Engineer: The target is a DUF3168 domain-containing protein from an Oscillospiraceae bacterium.

Its sequence is: MTVLELKALLLECCQNVYHKEAYKQDSEYIVWSESGTYPLFHADNVRAEEAQVIAVDLLTKEEFSEIPALIKQKFAENEIVYRGPDIIYHQEIDYTQYAYTLELI

The starting design, a 73-residue minibinder, is: NKRREELREAFRKAIRRVLFAFRQYEHEPGGKEKAYEKAREVADEMREKEKLDDATYAAVLRNLEAILKRAMQ

Folding the sequences together gives this model.
């Protein structure tokens, strides 16, 4: 899966999807960014294939957001390898963060 | 070469299936054993679907196990 395909998938979960940083203060939004790569395997004994690591963060003011359940469903349907969500409440800005770490393979 | 590219994509899918399953149960008792069982199942399915010879199947299984072992560290 490419990052463009990932962006399209995230847009199915939330209308407000940003790369690297959000430009607007929506009640719910997703920010995704490239975190790095790691070697996966050697293809044809020439070079290791790499997994791309992507951070995906949902920021929401909704106490009972439906978006995390939809993210889980979409990631499972597309066999996206991920960890999370790690859930963090930011009292200063009154957002709850659902943090996912994806491995695009 | 089209065949080579198809096998790479099949192997990438195999890796995704194994790691996805492991990430769902890695913290459960017996999760490591379940992950190796899943790797065997996925390799067997790939052998059937892609008509792998014995050497290629063995390499696929070994690579899935190695990737899984690294993920467990």
């Amino acid at each position: 899966m490419t990052v463009l395909e990932l962006k399209a998938l995230l847009l199915e979960c939330c209308q407000n999807v940003y790369h690297k940083e959000a430009y607007k203060q929506d009640s719910e939004y997703i920010v995704w960014s490239e975190s790095g790569t790691y070697p996966l395997f050697h293809a044809d004994n020439v070079r290791a294939e790499e997994a791309q690591v992507i951070a995906v963060d949902l920021l929401t003011k909704e106490e009972f957001s439906e978006i995390p359940a939809l993210i889980k469903q979409k990631f499972a349907e597309n066999e996206i390898v991920y960890r999370g969500p790690d859930i963090i409440y930011h009292q200063e800005i009154d957002y709850t963060q659902y943090a996912y770490t994806l491995e695009l393979i | 070469n089209k065949r080579r590219e198809e096998l790479r994509e099949a192997f990438r899918k195999a890796i995704r299936r194994v790691l996805f399953a492991f990430r769902q149960y890695e913290h459960e008792p017996g999760g490591k054993e379940k992950a190796y069982e899943k790797a065997r199942e996925v390799a067997d399915e790939m052998r059937e679907k892609e008509k792998l010879d014995d050497a290629t199947y063995a390499a696929v299984l070994r690579n899935l196990e190695a990737i899984l072992k690294r993920a467990m560290q």

Where do they meet?

Analyst: Mostly on the target's strands and loops, where hydrophobic Leu40, Phe41, Val81 and Ile105 lie alongside charged Glu49, Glu79, Arg83 and Glu103. The binder approaches mainly with helix 1. All structures and effects on binding here are computational predictions, not experimental measurements.

Engineer: What does the first step, L19Y in helix 1, do?

Analyst: It is strongly disfavored by the calculation. Binder Leu19 rests against target Val81, and with tyrosine the binder can no longer be placed reliably. The larger, more polar side chain may not fit there.

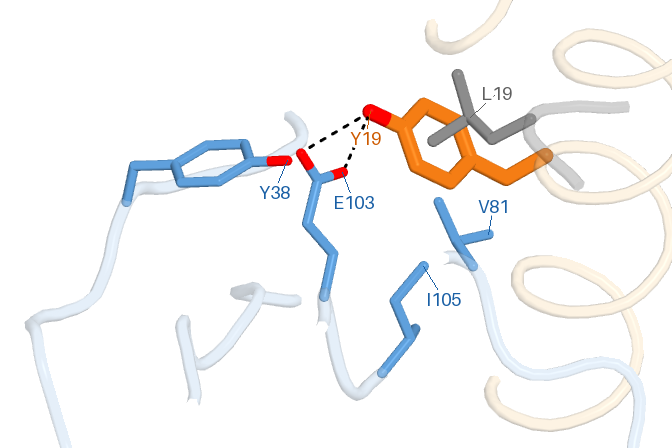
L19Y is shown with the old side chain gray, the new one orange, and target Tyr38, Val81, Glu103 and Ile105 blue. These views use one predicted model apiece and draw its polar contacts as dashes; the description keeps to bonds found in a majority of the models.

Engineer: And H27G, in a binder loop?

Analyst: It is predicted to be tolerated, without gain. Neither residue holds a contact with the target, and the starting design remains the incumbent, the best so far.

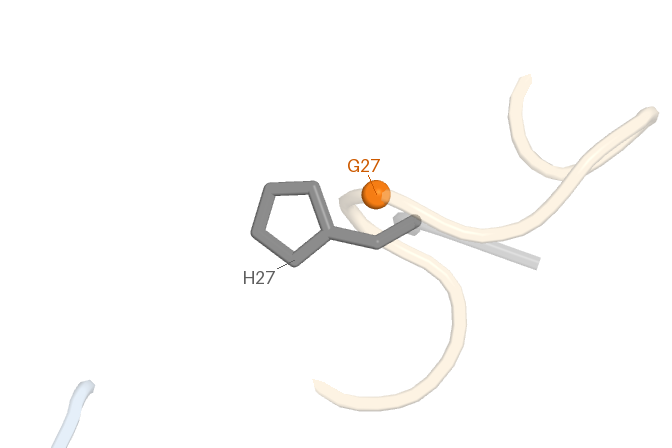
H27G is shown with no target residue close enough to draw.

Engineer: What about R23Y in helix 1 with E65D in helix 3?

Analyst: The modelled interface improves, and both replacements are carried forward. Binder Arg23 forms a salt bridge with target Glu103 but sits near the like charge of Arg83. Tyrosine hydrogen-bonds to Glu103 and lies against target Val81, Tyr82 and Arg83, plausibly adding packing while relieving repulsion. Binder position 65 makes no steady contact, though this step cannot apportion credit.

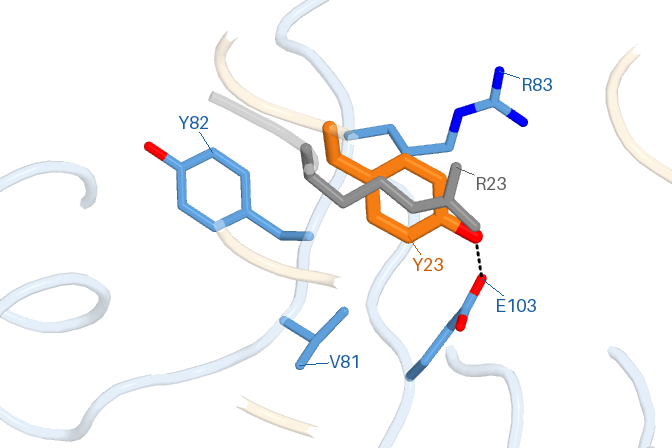
R23Y is shown with target Val81, Tyr82, Arg83 and Glu103.

Engineer: What follows from Y23S?

Analyst: The modelled interface deteriorates sharply. Serine only grazes target Val81 and Tyr82 and loses the hydrogen bond to Glu103. A hydroxyl apparently needs the ring's reach and surface to be useful here.

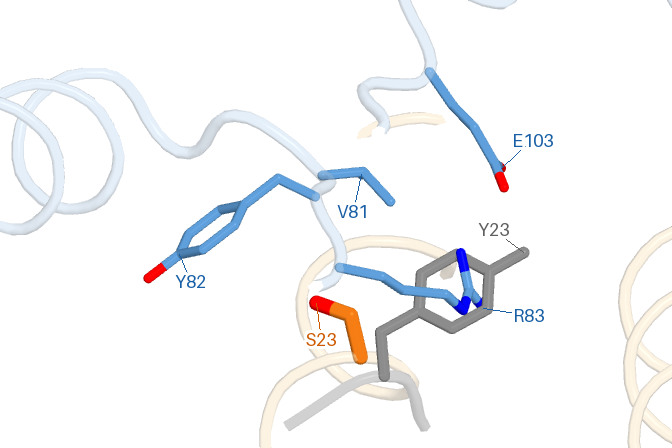
Y23S is shown with target Val81, Tyr82, Arg83 and Glu103.

Engineer: How does I67Y in helix 3 fare?

Analyst: It is predicted to be damaging. In the incumbent, Ile67 leans on target Tyr38. Tyrosine instead hydrogen-bonds to target Arg83, while binder Leu19 loses touch with target Val81. The polar bond seems a poor trade for that packing.

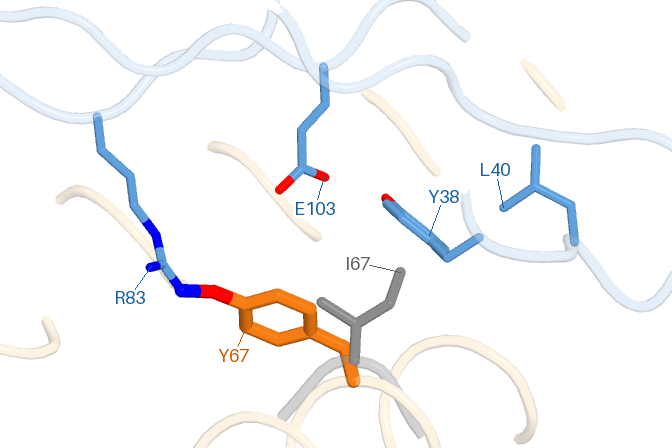
I67Y is shown with target Tyr38, Leu40, Arg83 and Glu103.

Engineer: And F22Y in helix 1?

Analyst: It is favored by the calculation and joins the incumbent. Neither ring touches the target consistently, so the contacts do not explain the gain.

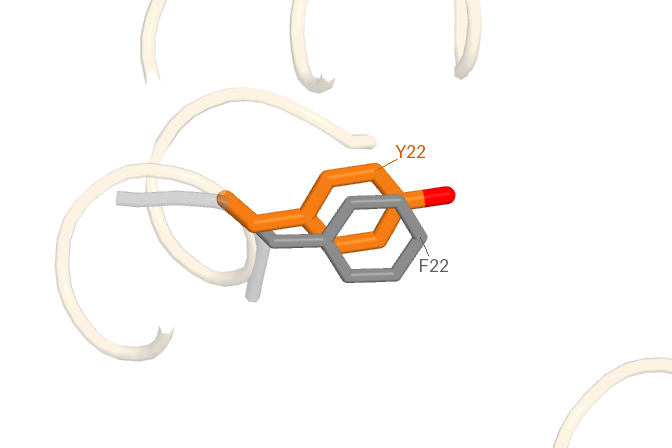
F22Y is shown with no target residue within drawing range.

Engineer: What happens with R8V and R16Y, both in helix 1?

Analyst: The pair is predicted to be highly damaging. Binder Arg8 forms salt bridges with target Asp44 and Glu49, whereas valine merely touches Glu49. At binder position 16, tyrosine keeps the packing but moves the hydrogen bond from the backbone of target Ile105 to that of Val81. Losing positive charge near acidic groups is a likely cost, but neither replacement is isolated.

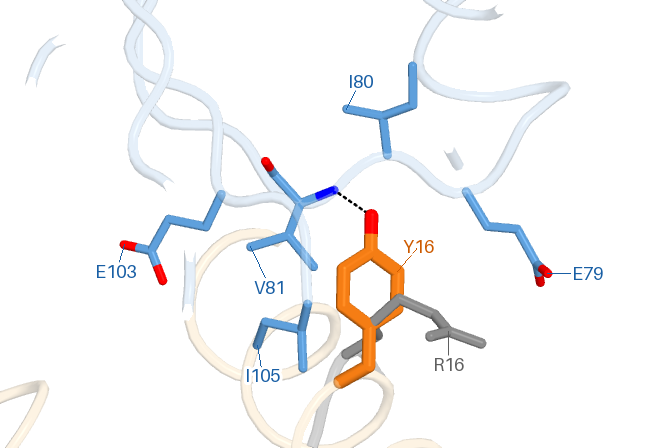
R16Y is shown with target Glu79, Ile80, Val81, Glu103 and Ile105.

Engineer: How about Y23Q with the loop replacement E26N?

Analyst: They are strongly disfavored by the calculation. Glutamine hydrogen-bonds to the backbone of target Ile80 and Tyr82 but gives up tyrosine's contacts with Arg83 and Glu103. Binder Asn26 also lacks the salt bridge that glutamate makes with target Arg83. Either loss could contribute.

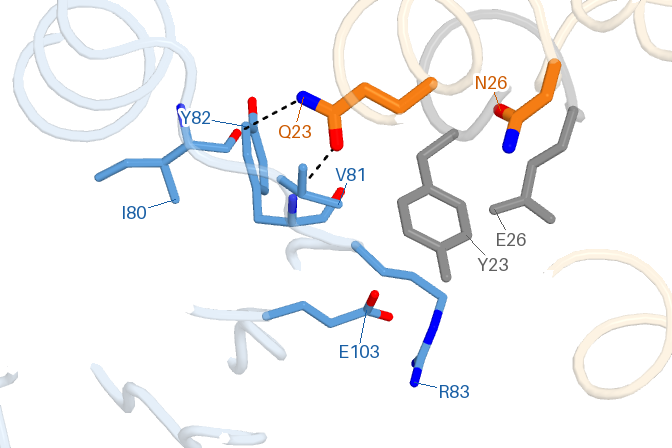
Y23Q and E26N are shown with target Ile80, Val81, Tyr82, Arg83 and Glu103.

Engineer: What does K13R in helix 1 do?

Analyst: The modelled interface is essentially unchanged, and the incumbent stays. Both side chains are positive, and neither engages the target steadily.

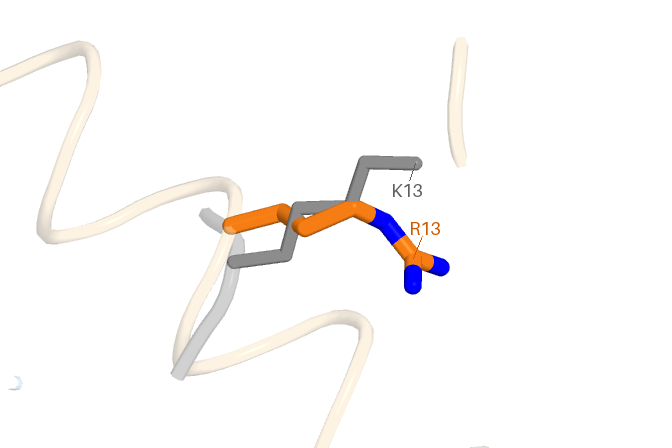
K13R is shown with no target residue near enough to include.

Engineer: And N63I in helix 3?

Analyst: The modelled interface deteriorates. Binder Asn63 touches target Leu40 and hydrogen-bonds to the backbone of Phe41. Isoleucine keeps the Leu40 contact, but its side chain cannot form that bond. Binder Arg8 also loses its salt bridge to target Asp44, so the cost may extend beyond this position.

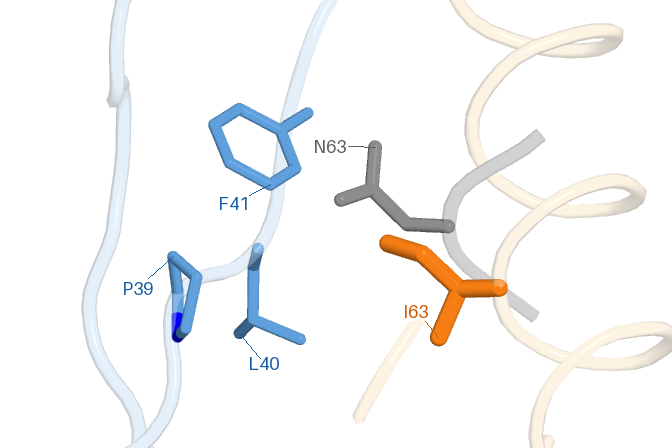
N63I is shown with target Pro39, Leu40 and Phe41.

Engineer: What comes of R12K in helix 1?

Analyst: It is predicted to be tolerated, though the incumbent keeps arginine. Lysine preserves both the salt bridge to target Glu49 and the contact with Ile105, suggesting that either long, positive side chain serves.

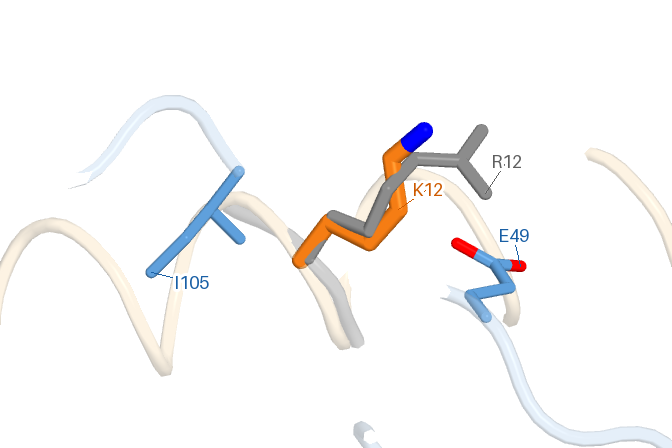
R12K is shown with target Glu49 and Ile105.

Engineer: How does L19K compare with the incumbent?

Analyst: It is disfavored by the calculation. Lysine still meets target Val81, and adds contact with Ile105, a hydrogen bond to Tyr38 and a salt bridge to Glu103. However, binder Tyr23 stops resting against that glutamate. Stripping water from lysine's charge may cost more than the new bonds repay. Taken with L19Y, this suggests a preference for a medium-sized nonpolar residue.

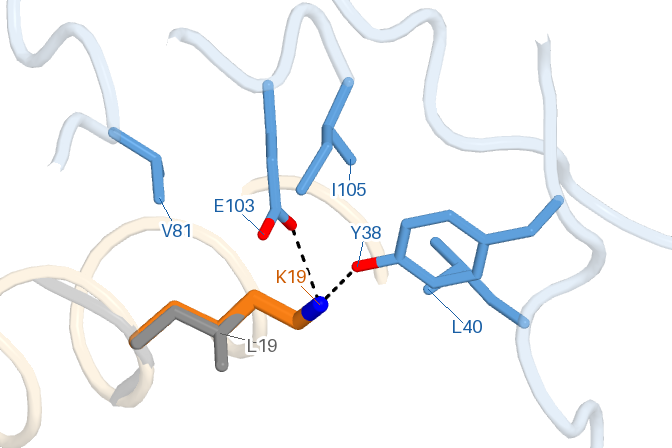
L19K is shown with target Tyr38, Leu40, Val81, Glu103 and Ile105.

Engineer: And L7T, early in helix 1?

Analyst: The calculation is indifferent, so it is not adopted. Binder Leu7 makes a backbone hydrogen bond to target His42, and threonine has no lasting contact. That bond appears dispensable.

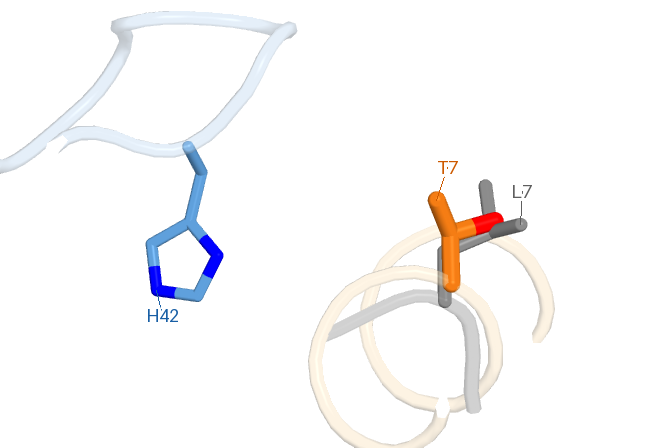
L7T is shown with target His42.

Engineer: What about R17H in helix 1 with E26Q?

Analyst: The pair is predicted to be tolerated, leaving the incumbent in place. Histidine exchanges arginine's salt bridge with target Glu79 for a hydrogen bond and packing, while glutamine drops the bridge to target Arg83. New contacts may compensate, including binder Arg16 pairing with target Glu79 and binder Tyr23 hydrogen-bonding to target Arg83.

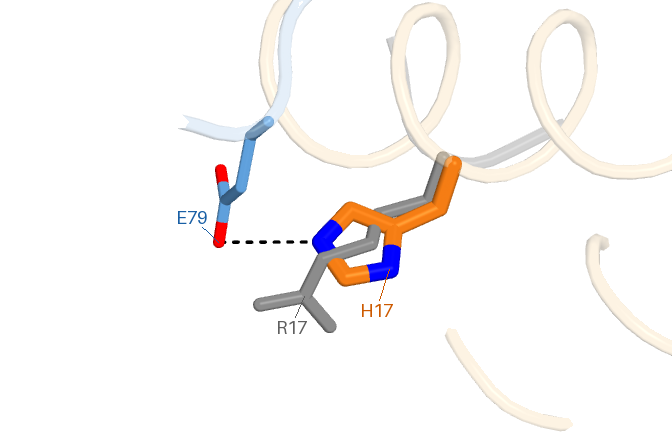
R17H is shown with target Glu79.

Engineer: What is the effect of F11L in helix 1?

Analyst: It is predicted to be advantageous and is carried forward. In the incumbent, Phe11 lies against target His42, whereas leucine settles on target Phe41. Binder Arg8 and Arg12 also meet that ring, and binder Ile15 reaches target Leu40. The smaller side chain may let the helix sit more snugly, outweighing lost salt bridges to target Asp44 and Glu79.

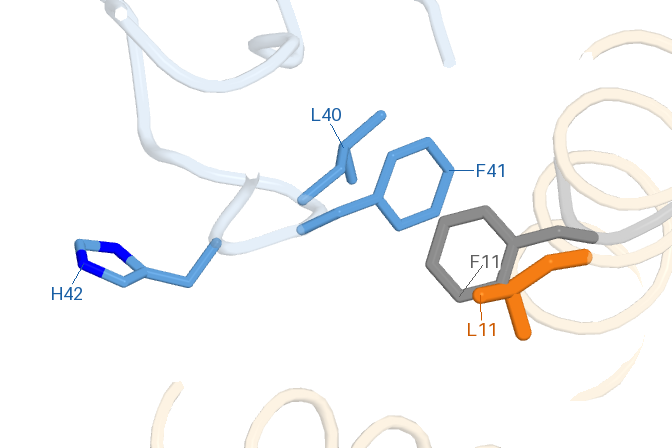
F11L is shown with target Leu40, Phe41 and His42.

Engineer: And Y23R, which restores the starting residue?

Analyst: The modelled interface deteriorates greatly. Arginine regains the salt bridge to target Glu103 but leaves Val81 and again puts positive charge beside Arg83. Contacts with target Phe41 recede too. Because binder Asp65 stays, this step isolates the value of Tyr23.

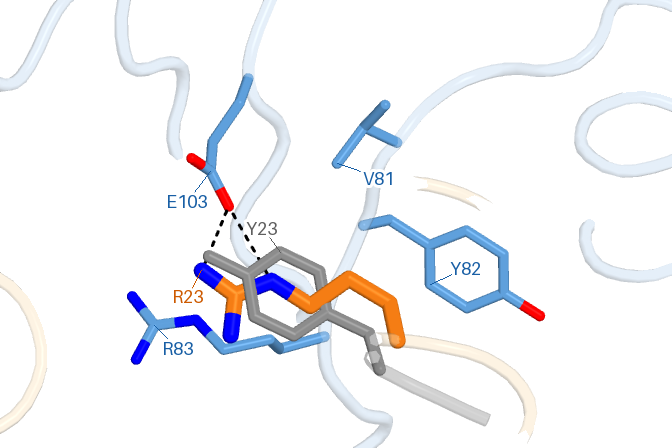
Y23R is shown with target Val81, Tyr82, Arg83 and Glu103.

Engineer: How do K13R and F20Y, both in helix 1, fare together?

Analyst: They are predicted to be damaging. Binder Phe20 sits against target Ala76, while tyrosine only brushes that area, and some packing on target Phe41 is lost. Since K13R alone is neutral in an earlier incumbent, the added hydroxyl is the likelier cause.

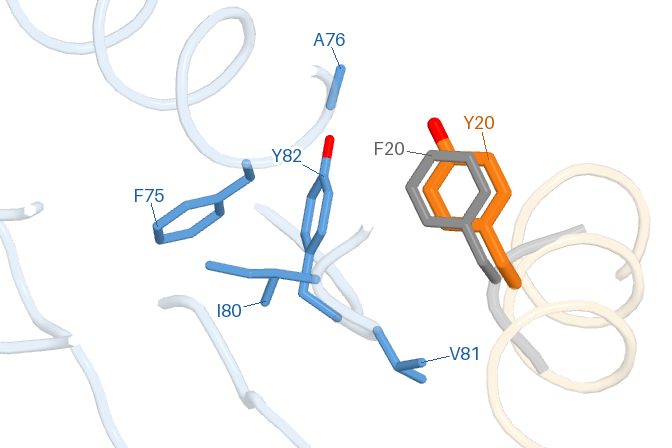
F20Y is shown with target Phe75, Ala76, Ile80, Val81 and Tyr82.

Engineer: And F20Y with N63Q?

Analyst: That combination is heavily disfavored by the calculation. The binder shifts, and its Tyr20 meets target Tyr82 instead of Ala76. Binder Gln63 engages target Leu40 and Phe41, which asparagine only skims in this incumbent, and bonds to the Phe41 backbone. Yet binder Arg8, Leu11 and Arg12 all leave that ring. Local gains may come at the expense of the overall fit, though the two effects cannot be cleanly separated.

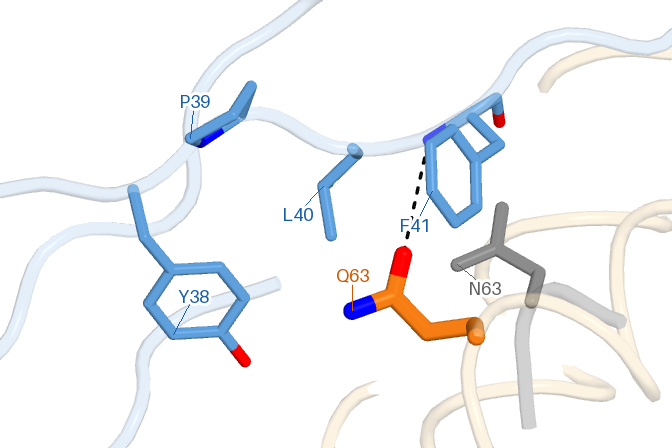
N63Q is shown with target Tyr38, Pro39, Leu40 and Phe41, with the old binder laid onto the new pose.

Engineer: What does Y25H in helix 1 do?

Analyst: It is disfavored by the calculation. Neither residue contacts the target steadily, so there is no direct explanation. Binder Arg8 and Leu11 move from target Phe41 to His42, which hints at an indirect effect on how the helix sits.

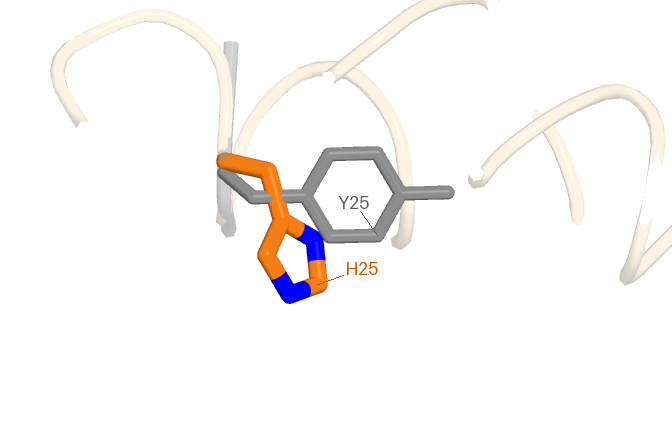
Y25H is shown with no target residue close enough to appear.

Engineer: Which design is best overall?

Analyst: The incumbent carrying F11L, F22Y, R23Y and E65D. Its interface is confidently modelled and is predicted to be far better than the starting one.

Its sequence is: NKRREELREALRKAIRRVLFAYYQYEHEPGGKEKAYEKAREVADEMREKEKLDDATYAAVLRNLDAILKRAMQ

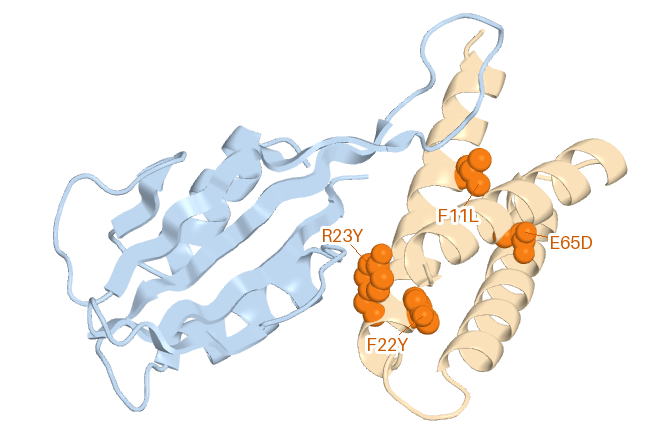
The whole final complex is shown with the target pale blue, the binder pale orange, and side chains that differ from the start as orange spheres.

Engineer: So what does this target want from a binder?

Analyst: The predictions favor a helix with a nonpolar center: binder Leu11 and Ile15 at the target's Leu40 and Phe41 patch, binder Leu19 on target Val81, and binder Phe20 on target Ala76. The clearest preference is for tyrosine at binder position 23, whose neutral ring spans target Val81 to Arg83 while it hydrogen-bonds to Glu103.

Around that center, they favor arginine or lysine at binder position 12, facing target Glu49, and keeping binder Arg8 and Arg16, although those are only replaced together. In helix 3, Asn63 and Ile67 fare better than the alternatives tried. Binder Tyr22 and Tyr25 are preferred despite having no steady target contact, while positions 7, 13, 17, 26 and 27 show some latitude.

The predictions argue against tyrosine or lysine at binder position 19, serine or arginine at 23, and probably a hydroxyl on the ring at 20. They also caution against gaining hydrogen bonds or salt bridges at the expense of existing packing.